# Editing a nanobody against a Pseudomonas DUF3757 protein

The target is a DUF3757 domain-containing protein from an unclassified Pseudomonas: MLDAPKPSNGVLPMRSFSLAAAVAVLVMSEQALAATCPATSDIEQRASESGGFLYAAKGNWRGENPSAGKEDLPTLKFVNAKITDQAVICRYEGGTAAFLSLSRPTTAKATGSAWKNNTCEGEVGSCAFD

The starting binder is a nanobody: QVQLVESGGGLVQAGGSLRLSCAASGSIFELIEMGWYRQAPGKQRELVAVIDDVGHTKYADSVEGRSTISSDNAKNTVYLQLSSLKPEDTAVYYCNAFFESKGYPFEFKHYWGQGTQVTVSS

A model of the two together, with the target as the first chain:
């Protein structure tokens, strides 16, 4: 497996080392998994003073829909993702007029199996990136 | 800065058609999506149609089947064809665009045009 410290009881936070350091590879395992677009349950909303809603999710995701209603968010489903030179963009759609483009300013590389030309229209798990 | 310019509004009889255009210009790095919203006097602004940069569209129920949104991404321009117009379609129509702007720090914002009046007479 990794050359990480042996699993021993009480090894404990080897000073946090055991929490942070290891793991680029597992090949298999604890290593950082590729990221995906946020699940809609992880998206928070706040009414905008100019109408509609503002959106955010952990990981510096941001979005706005200027005509959204409060009830739109729970109806949203992932539709596609796009990688640009400066960001990842996630598109969601739901009920009759419900949609959201959520963006994360980052550089990323496509890793999931459904990417074509930095655009991905598969299931969210097939649209992973790192 | 990004600027949006709408055109194609005007007075039309019920049952008629109009084609609205919106061209975006300025320091644009990447177009993400564009769309049309409308606001009638005394009402809240509402979605009409939106299209993303891969051609995926969404329409409000009130215009589905009577409208077509399309884009020319090379010109950063979006079009809305409205047909079978009704008096209740009377409103100011606003173009809205979601762009990744050039520069650091870059921004992702919705930008608005000035609006174009559509009036449908009976």
């Amino acid at each position: 497996m990794l050359d990480a410290p042996k699993p021993s009881n009480g090894v404990l936070p080897m000073r946090s080392f055991s929490l942070a350091a290891a793991v680029a590879v597992l090949v298999m395992s604890e290593q950082a998994l590729a990221a995906t677009c946020p699940a809609t349950s992880d998206i928070e909303q706040r009414a905008s003073e100019s109408g509609g809603f503002l959106y955010a999710a952990k990981g510096n995701w941001r979005g706005e829909n200027p005509s959204a209603g409060k009830e739109d968010l729970p109806t949203l489903k992932f539709v596609n993702a796009k990688i640009t030179d400066q960001a990842v963009i996630c598109r969601y759609e739901g009920g009759t007029a419900a949609f959201l483009s959520l963006s994360r300013p980052t550089t990323a590389k496509a890793t999931g199996s459904a990417w074509k030309n930095n655009t991905c229209e598969g299931e969210v798990g097939s649209c992973a990136f790192d | 800065q990004v600027q949006l310019v709408e055109s194609g509004g005007g007075l039309v009889q019920a049952g008629g058609s109009l084609r609205l255009s919106c061209a975006a210009s300025g320091s644009i790095f990447e177009l993400i999506e564009m769309g049309w919203y409308r606001q009638a006097p005394g009402k809240q602004r509402e979605l009409v149609a939106v299209i993303d940069d891969v051609g995926h569209t969404k329409y409000a129920d009130s215009v589905e089947g009577r409208s077509t949104i399309s884009s020319d991404n090379a010109k950063n321009t979006v079009y809305l064809q409205l047909s079978s117009l009704k008096p209740e379609d009377t409103a100011v129509y606003y173009c809205n665009a979601f762009f990744e702007s050039k520069g650091y720090p870059f921004e992702f914002k919705h930008y608005w045009g000035q609006g174009t009046q559509v009036t449908v007479s009976s």

The site is a face of target strands and their adjoining loops. It combines hydrophobic residues (Pro66, Ile89, Phe99, Pro105) with charged ones (Lys82, Arg91, Glu93) and polar ones (Thr84, Gln86). Numbering is sequential along each chain, without an antibody scheme. All structures and binding outcomes here are computer predictions, not measurements.

Each trial edits the template, meaning the best design so far.

## Trial 1

Problem: What does Y59F/N96Q do to the starting design?

Solution: The variant is predicted to bind more weakly. In the template, binder Tyr59 only grazes target Thr96, and binder Asn96 has no stable partner. The variant cannot be placed reliably on the target, and these sparse contacts do not explain why.

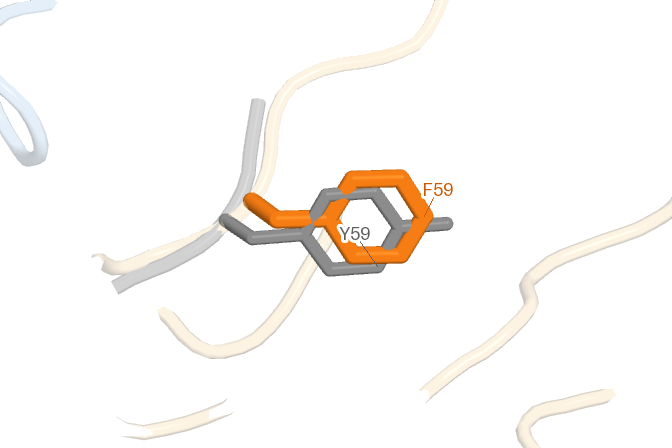
Y59F is shown with no target residue near enough to draw, in the colours of all close-ups: old side chain gray, new orange, target blue. In every panel, a dashed line is a polar contact in that particular model; the description keeps to bonds found in a majority of the models.

## Trial 2

Problem: How does S101I, in CDR3, fare?

Solution: It is predicted to bind more weakly. Binder Ser101 lightly brushes target Gln86, and the isoleucine variant has no dependable modelled position. A branched hydrophobic group may suit this polar edge poorly.

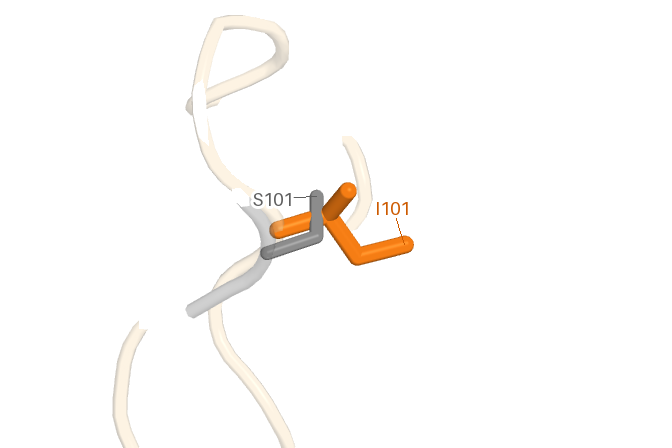
S101I is shown, with no target residue close enough to include.

## Trial 3

Problem: What follows from the larger side chains of H56R/F108W?

Solution: Weaker binding is predicted. Binder His56 lies against target Val79 and Glu93, hydrogen bonding to the latter, while binder Phe108 covers target Ala87, Ile89 and Ser103. Either replacement might crowd its site, but the new complex is too uncertain to tell.

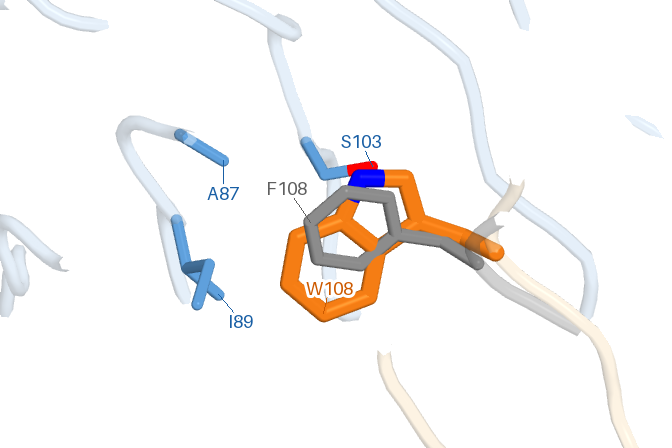
F108W is shown with target Ala87, Ile89 and Ser103.

## Trial 4

Problem: What happens with F29T/I32R in CDR1?

Solution: This pair is predicted to bind more weakly, with no trustworthy bound structure. In the template, binder Phe29 rests on target Asp85 and Gln86, and binder Ile32 on target Ile89. Losing that packing could be costly, as could bringing a positive charge near target Lys82 and Arg91.

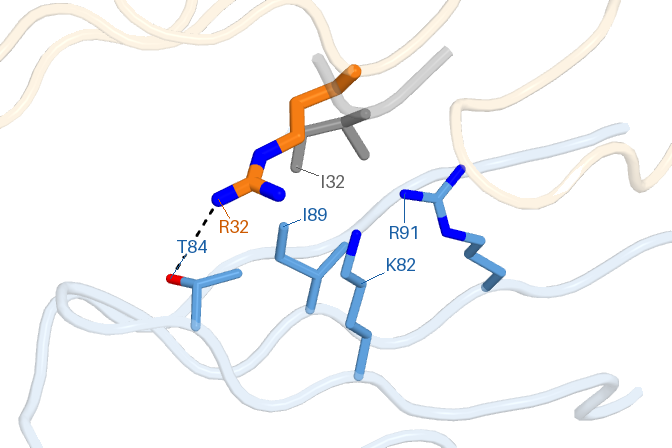
I32R appears beside target Lys82, Thr84, Ile89 and Arg91.

## Trial 5

Problem: F106Q trades a CDR3 ring for an amide. What is the effect?

Solution: Predicted binding is about the same, and the template stays. Binder Phe106 lies against target Gln86 and Pro105, whereas glutamine hydrogen bonds to Gln86. Binder Glu100 also loses its hydrogen bond to target Thr84. The gain and losses may roughly cancel.

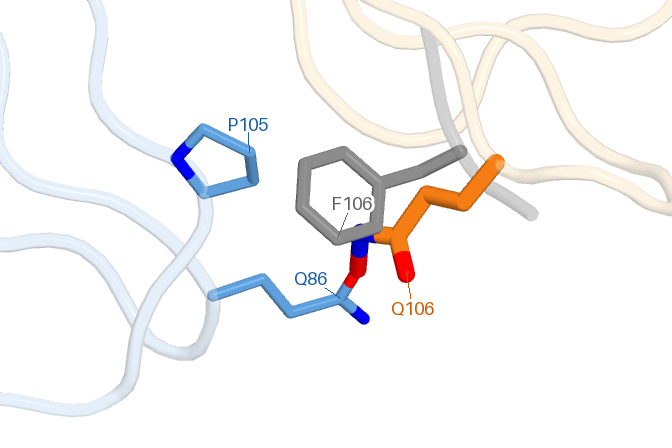
F106Q is shown with target Gln86 and Pro105.

## Trial 6

Problem: How do the leucines of G103L/F106L fare?

Solution: The design is predicted to bind more weakly. Binder Gly103 skims target Gln86, which binder Phe106 also contacts, and the variant's placement is unreliable. Since the ring at 106 appears dispensable in trial 5, lost glycine flexibility is a plausible cause, though neither edit is isolated.

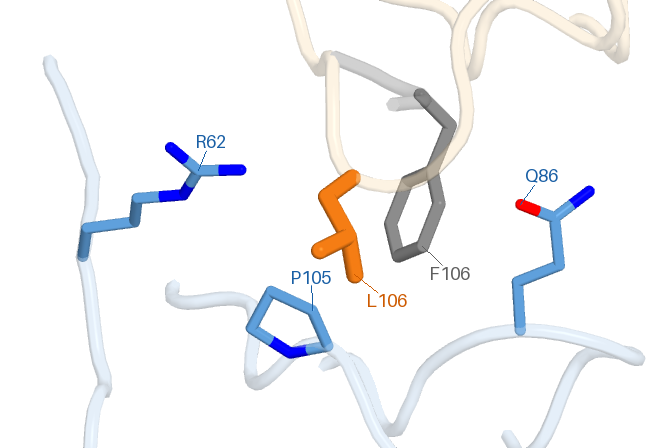
F106L appears with target Arg62, Gln86 and Pro105.

## Trial 7

Problem: What does V54S/K58Y do in CDR2?

Solution: Predicted binding is essentially unchanged, so neither edit is kept. Binder Lys58 hydrogen bonds to the target backbone from Gly94 to Thr96. Tyrosine bonds to the backbone of target Gly94 and Ala98 and lies across Glu93, Ala97, Ala98 and Phe99. Meanwhile, binder Ser54 gives up valine's faint contacts, and binder Glu100 loses its bond to target Gln86, perhaps offsetting the broader packing.

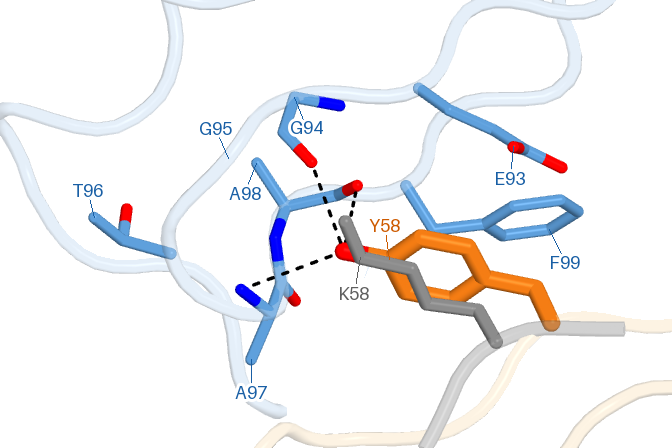
K58Y is shown along target residues Glu93 through Phe99.

## Trial 8

Problem: What comes of the hydrophobic exchanges I32L/F108W?

Solution: The result is predicted to bind more weakly, and its contacts cannot be read with confidence. Binder Ile32 and Phe108 both meet target Ile89 in the template, so shape may matter there as much as hydrophobicity. Trial 3 shares the tryptophan, making it a suspect without proving it responsible.

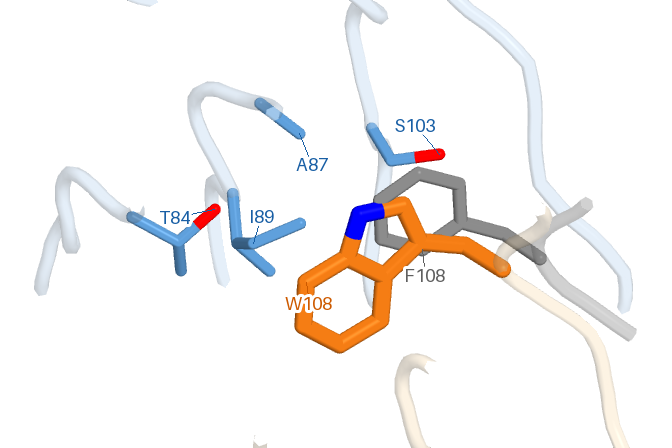
F108W appears with target Thr84, Ala87, Ile89 and Ser103.

## Trial 9

Problem: How does G103S/H110F affect the design?

Solution: It is predicted to bind more weakly, without a reliable bound arrangement. Binder His110 sits against target Glu64 and Pro66 and hydrogen bonds to the Glu64 backbone, which a phenylalanine ring cannot do. Replacing binder Gly103, beside target Gln86, may also matter.

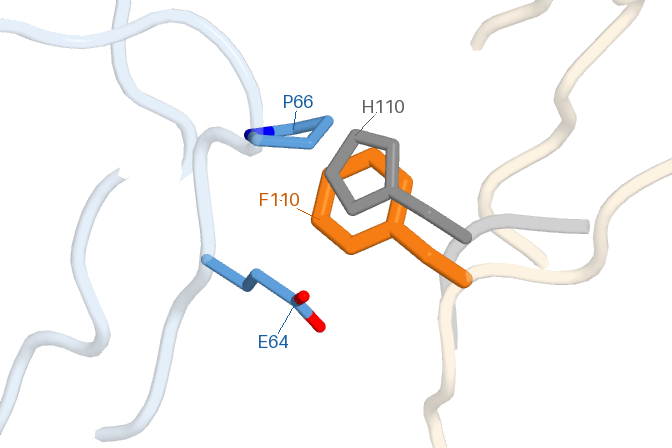
H110F is shown with target Glu64 and Pro66.

## Trial 10

Problem: What happens with K58H/F106V?

Solution: The design is predicted to bind far more tightly and becomes the template. Like lysine, binder His58 bonds to the backbone of target Gly95 and Thr96, but it adds a hydrogen bond to target Glu93 and packing against Glu93 and Phe99. Binder Val106 keeps contact with target Gln86, while binder Glu33 loses its salt bridge to target Arg91. A compact polar ring plausibly suits the mixed patch facing position 58, although the edits share the credit.

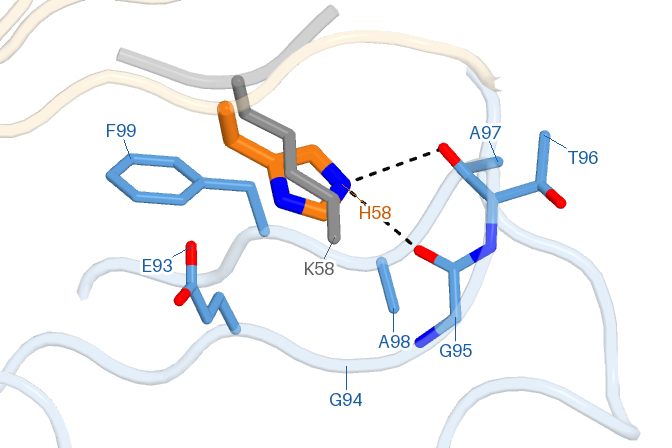
K58H is shown along target residues Glu93 through Phe99.

## Trial 11

Problem: F98Y adds a hydroxyl in CDR3. What does it change?

Solution: Tighter binding is predicted, and the edit joins the template. Binder Tyr98 rests on target Ser101 just as phenylalanine does, while binder His110 regains packing against target Glu64 and Pro66. The hydroxyl shows no new bond to the target, so it may act indirectly by settling the loop.

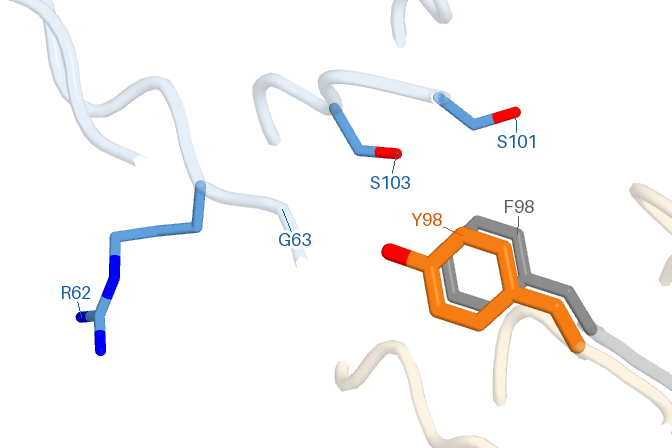
F98Y appears with target Arg62, Gly63, Ser101 and Ser103.

## Trial 12

Problem: How does T57R/H58K compare?

Solution: It is predicted to bind more weakly. Binder position 57 only brushes target Glu93 with either residue. Lysine at 58 still bonds to the target backbone but lacks histidine's hydrogen bond to target Glu93 and its contact with Phe99. This supports a role for His58, though the arginine may contribute.

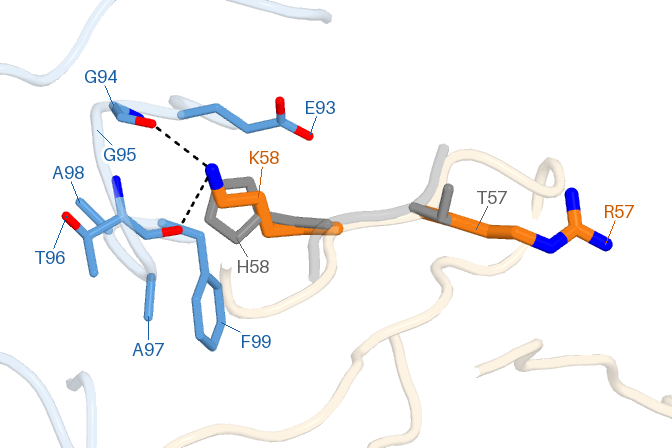
T57R/H58K is shown along target residues Glu93 through Phe99.

## Trial 13

Problem: What follows from Y98A/H110Y?

Solution: The variant is predicted to bind far more weakly. Binder Ala98 no longer reaches target Ser101. Binder Tyr110 keeps histidine's contacts with target Glu64 but leaves Pro66. Binder Glu100 also loses its bond to target Gln86, and binder Phe108 its contact with target Ala87, suggesting a wider disturbance of CDR3.

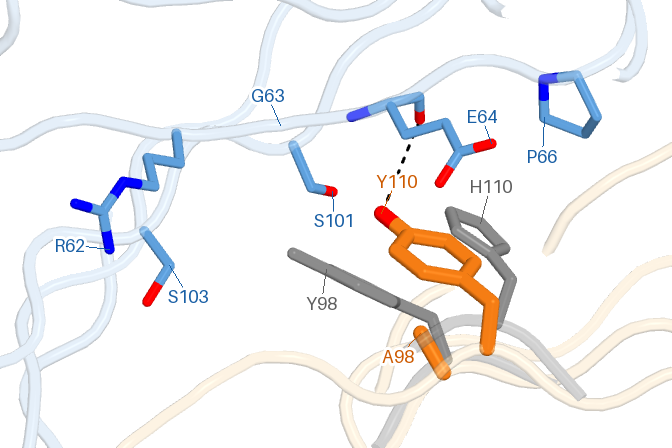
Y98A/H110Y appears with target Arg62, Gly63, Glu64, Pro66, Ser101 and Ser103.

## Trial 14

Problem: What is the effect of H56D/S101M?

Solution: Much weaker binding is predicted. Binder Asp56 hydrogen bonds to target Asn80, but replaces histidine's bond to target Glu93 with a nearby negative charge that probably repels it. Binder Met101 lacks the backbone hydrogen bond that serine makes to target Gln86 in this template. Binder Glu100 loses its bond to Gln86 too, and binder Glu33 comes away from target Phe99.

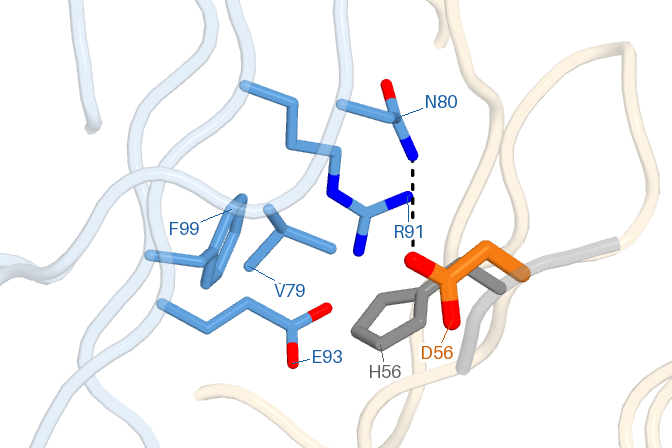
H56D is shown with target Val79, Asn80, Arg91, Glu93 and Phe99.

## Trial 15

Problem: How does I32P/S101D fare?

Solution: It is predicted to bind far more weakly. Binder Pro32 preserves isoleucine's contacts with target Ile89 and Arg91, but binder Asp101 loses the backbone bond to target Gln86. Binder Glu30 loses its salt bridge to target Lys82, and binder Glu100 its bonds to target Thr84 and Gln86. A new hydrogen bond from binder Tyr98 to target Ser103 apparently cannot compensate.

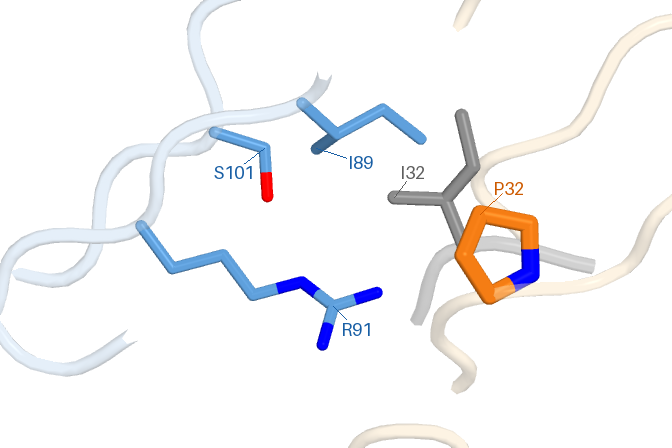
I32P appears with target Ile89, Arg91 and Ser101.

## Trial 16

Problem: What does D52S/V54L do in CDR2?

Solution: The design is predicted to bind more tightly, and both edits enter the template. Binder Ser52 gives up aspartate's salt bridge to target Arg91 and hydrogen bond to Asn80. Binder Asp53 also loses a bridge to Arg91, but binder Glu33 recovers its own. Binder Leu54 extends valine's packing on target Thr119 to Asn80. Added packing and rearranged charge pairing may together outweigh the losses.

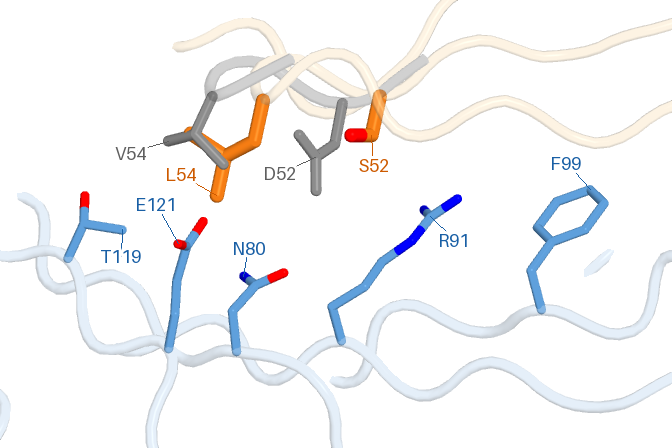
D52S/V54L is shown with target Asn80, Arg91, Phe99, Thr119 and Glu121.

## Trial 17

Problem: What happens with E30R/K102H?

Solution: The variant is predicted to bind more weakly. Binder Arg30 exchanges glutamate's salt bridge to target Lys82 for one to Asp85, while binder position 102 still just grazes target Gln86. Binder Glu100 now sits near the like charge of Asp85, and binder Phe29 and Leu54 lose packing. These indirect changes may account for the decline.

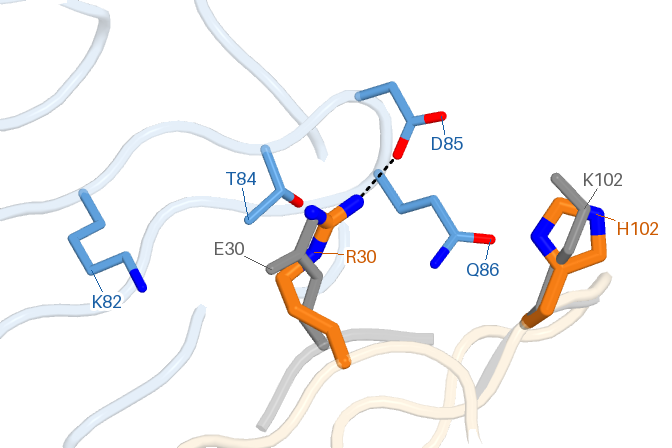
E30R/K102H appears with target Lys82, Thr84, Asp85 and Gln86.

## What this target wants

The best design comes from trial 16 and carries D52S/V54L/K58H/F98Y/F106V. It is predicted to bind far more tightly than the start, with a confidently modelled interface.

Its sequence is: QVQLVESGGGLVQAGGSLRLSCAASGSIFELIEMGWYRQAPGKQRELVAVISDLGHTHYADSVEGRSTISSDNAKNTVYLQLSSLKPEDTAVYYCNAYFESKGYPVEFKHYWGQGTQVTVSS

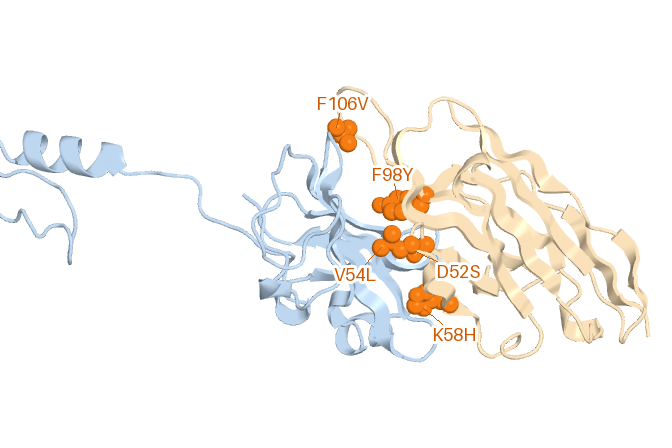
The final complex shows the target in pale blue and the binder in pale orange, with side chains changed from the start as orange spheres.

The predictions favor acidic binder residues facing the target's positive charges: Glu30 and Asp53 for target Lys82, and Glu33 for target Arg91. Around target Glu93, they favor histidines at binder positions 56 and 58, which both pack and hydrogen bond. Binder Glu100 and the backbones of small Ser101 and Gly103 hold the polar edge at target Gln86.

For packing, the favored binder sets Ile32 on target Ile89, Leu54 on target Asn80 and Thr119, and Val106 and Phe108 around target Pro105. Its Leu47 and Val50 cover target Phe99, while its Tyr37, His110 and Trp112 surround target Pro66. Tyrosine is preferred at binder position 98, the only gain traced to a single edit.

The predictions disfavor isoleucine at binder position 101. With less certainty, because the edits come in pairs, they also argue against methionine or aspartate there, an acid at 56, arginine at 30 or 56, tryptophan at 108, alanine at 98, and the tested replacements of binder Ile32, Gly103 and His110.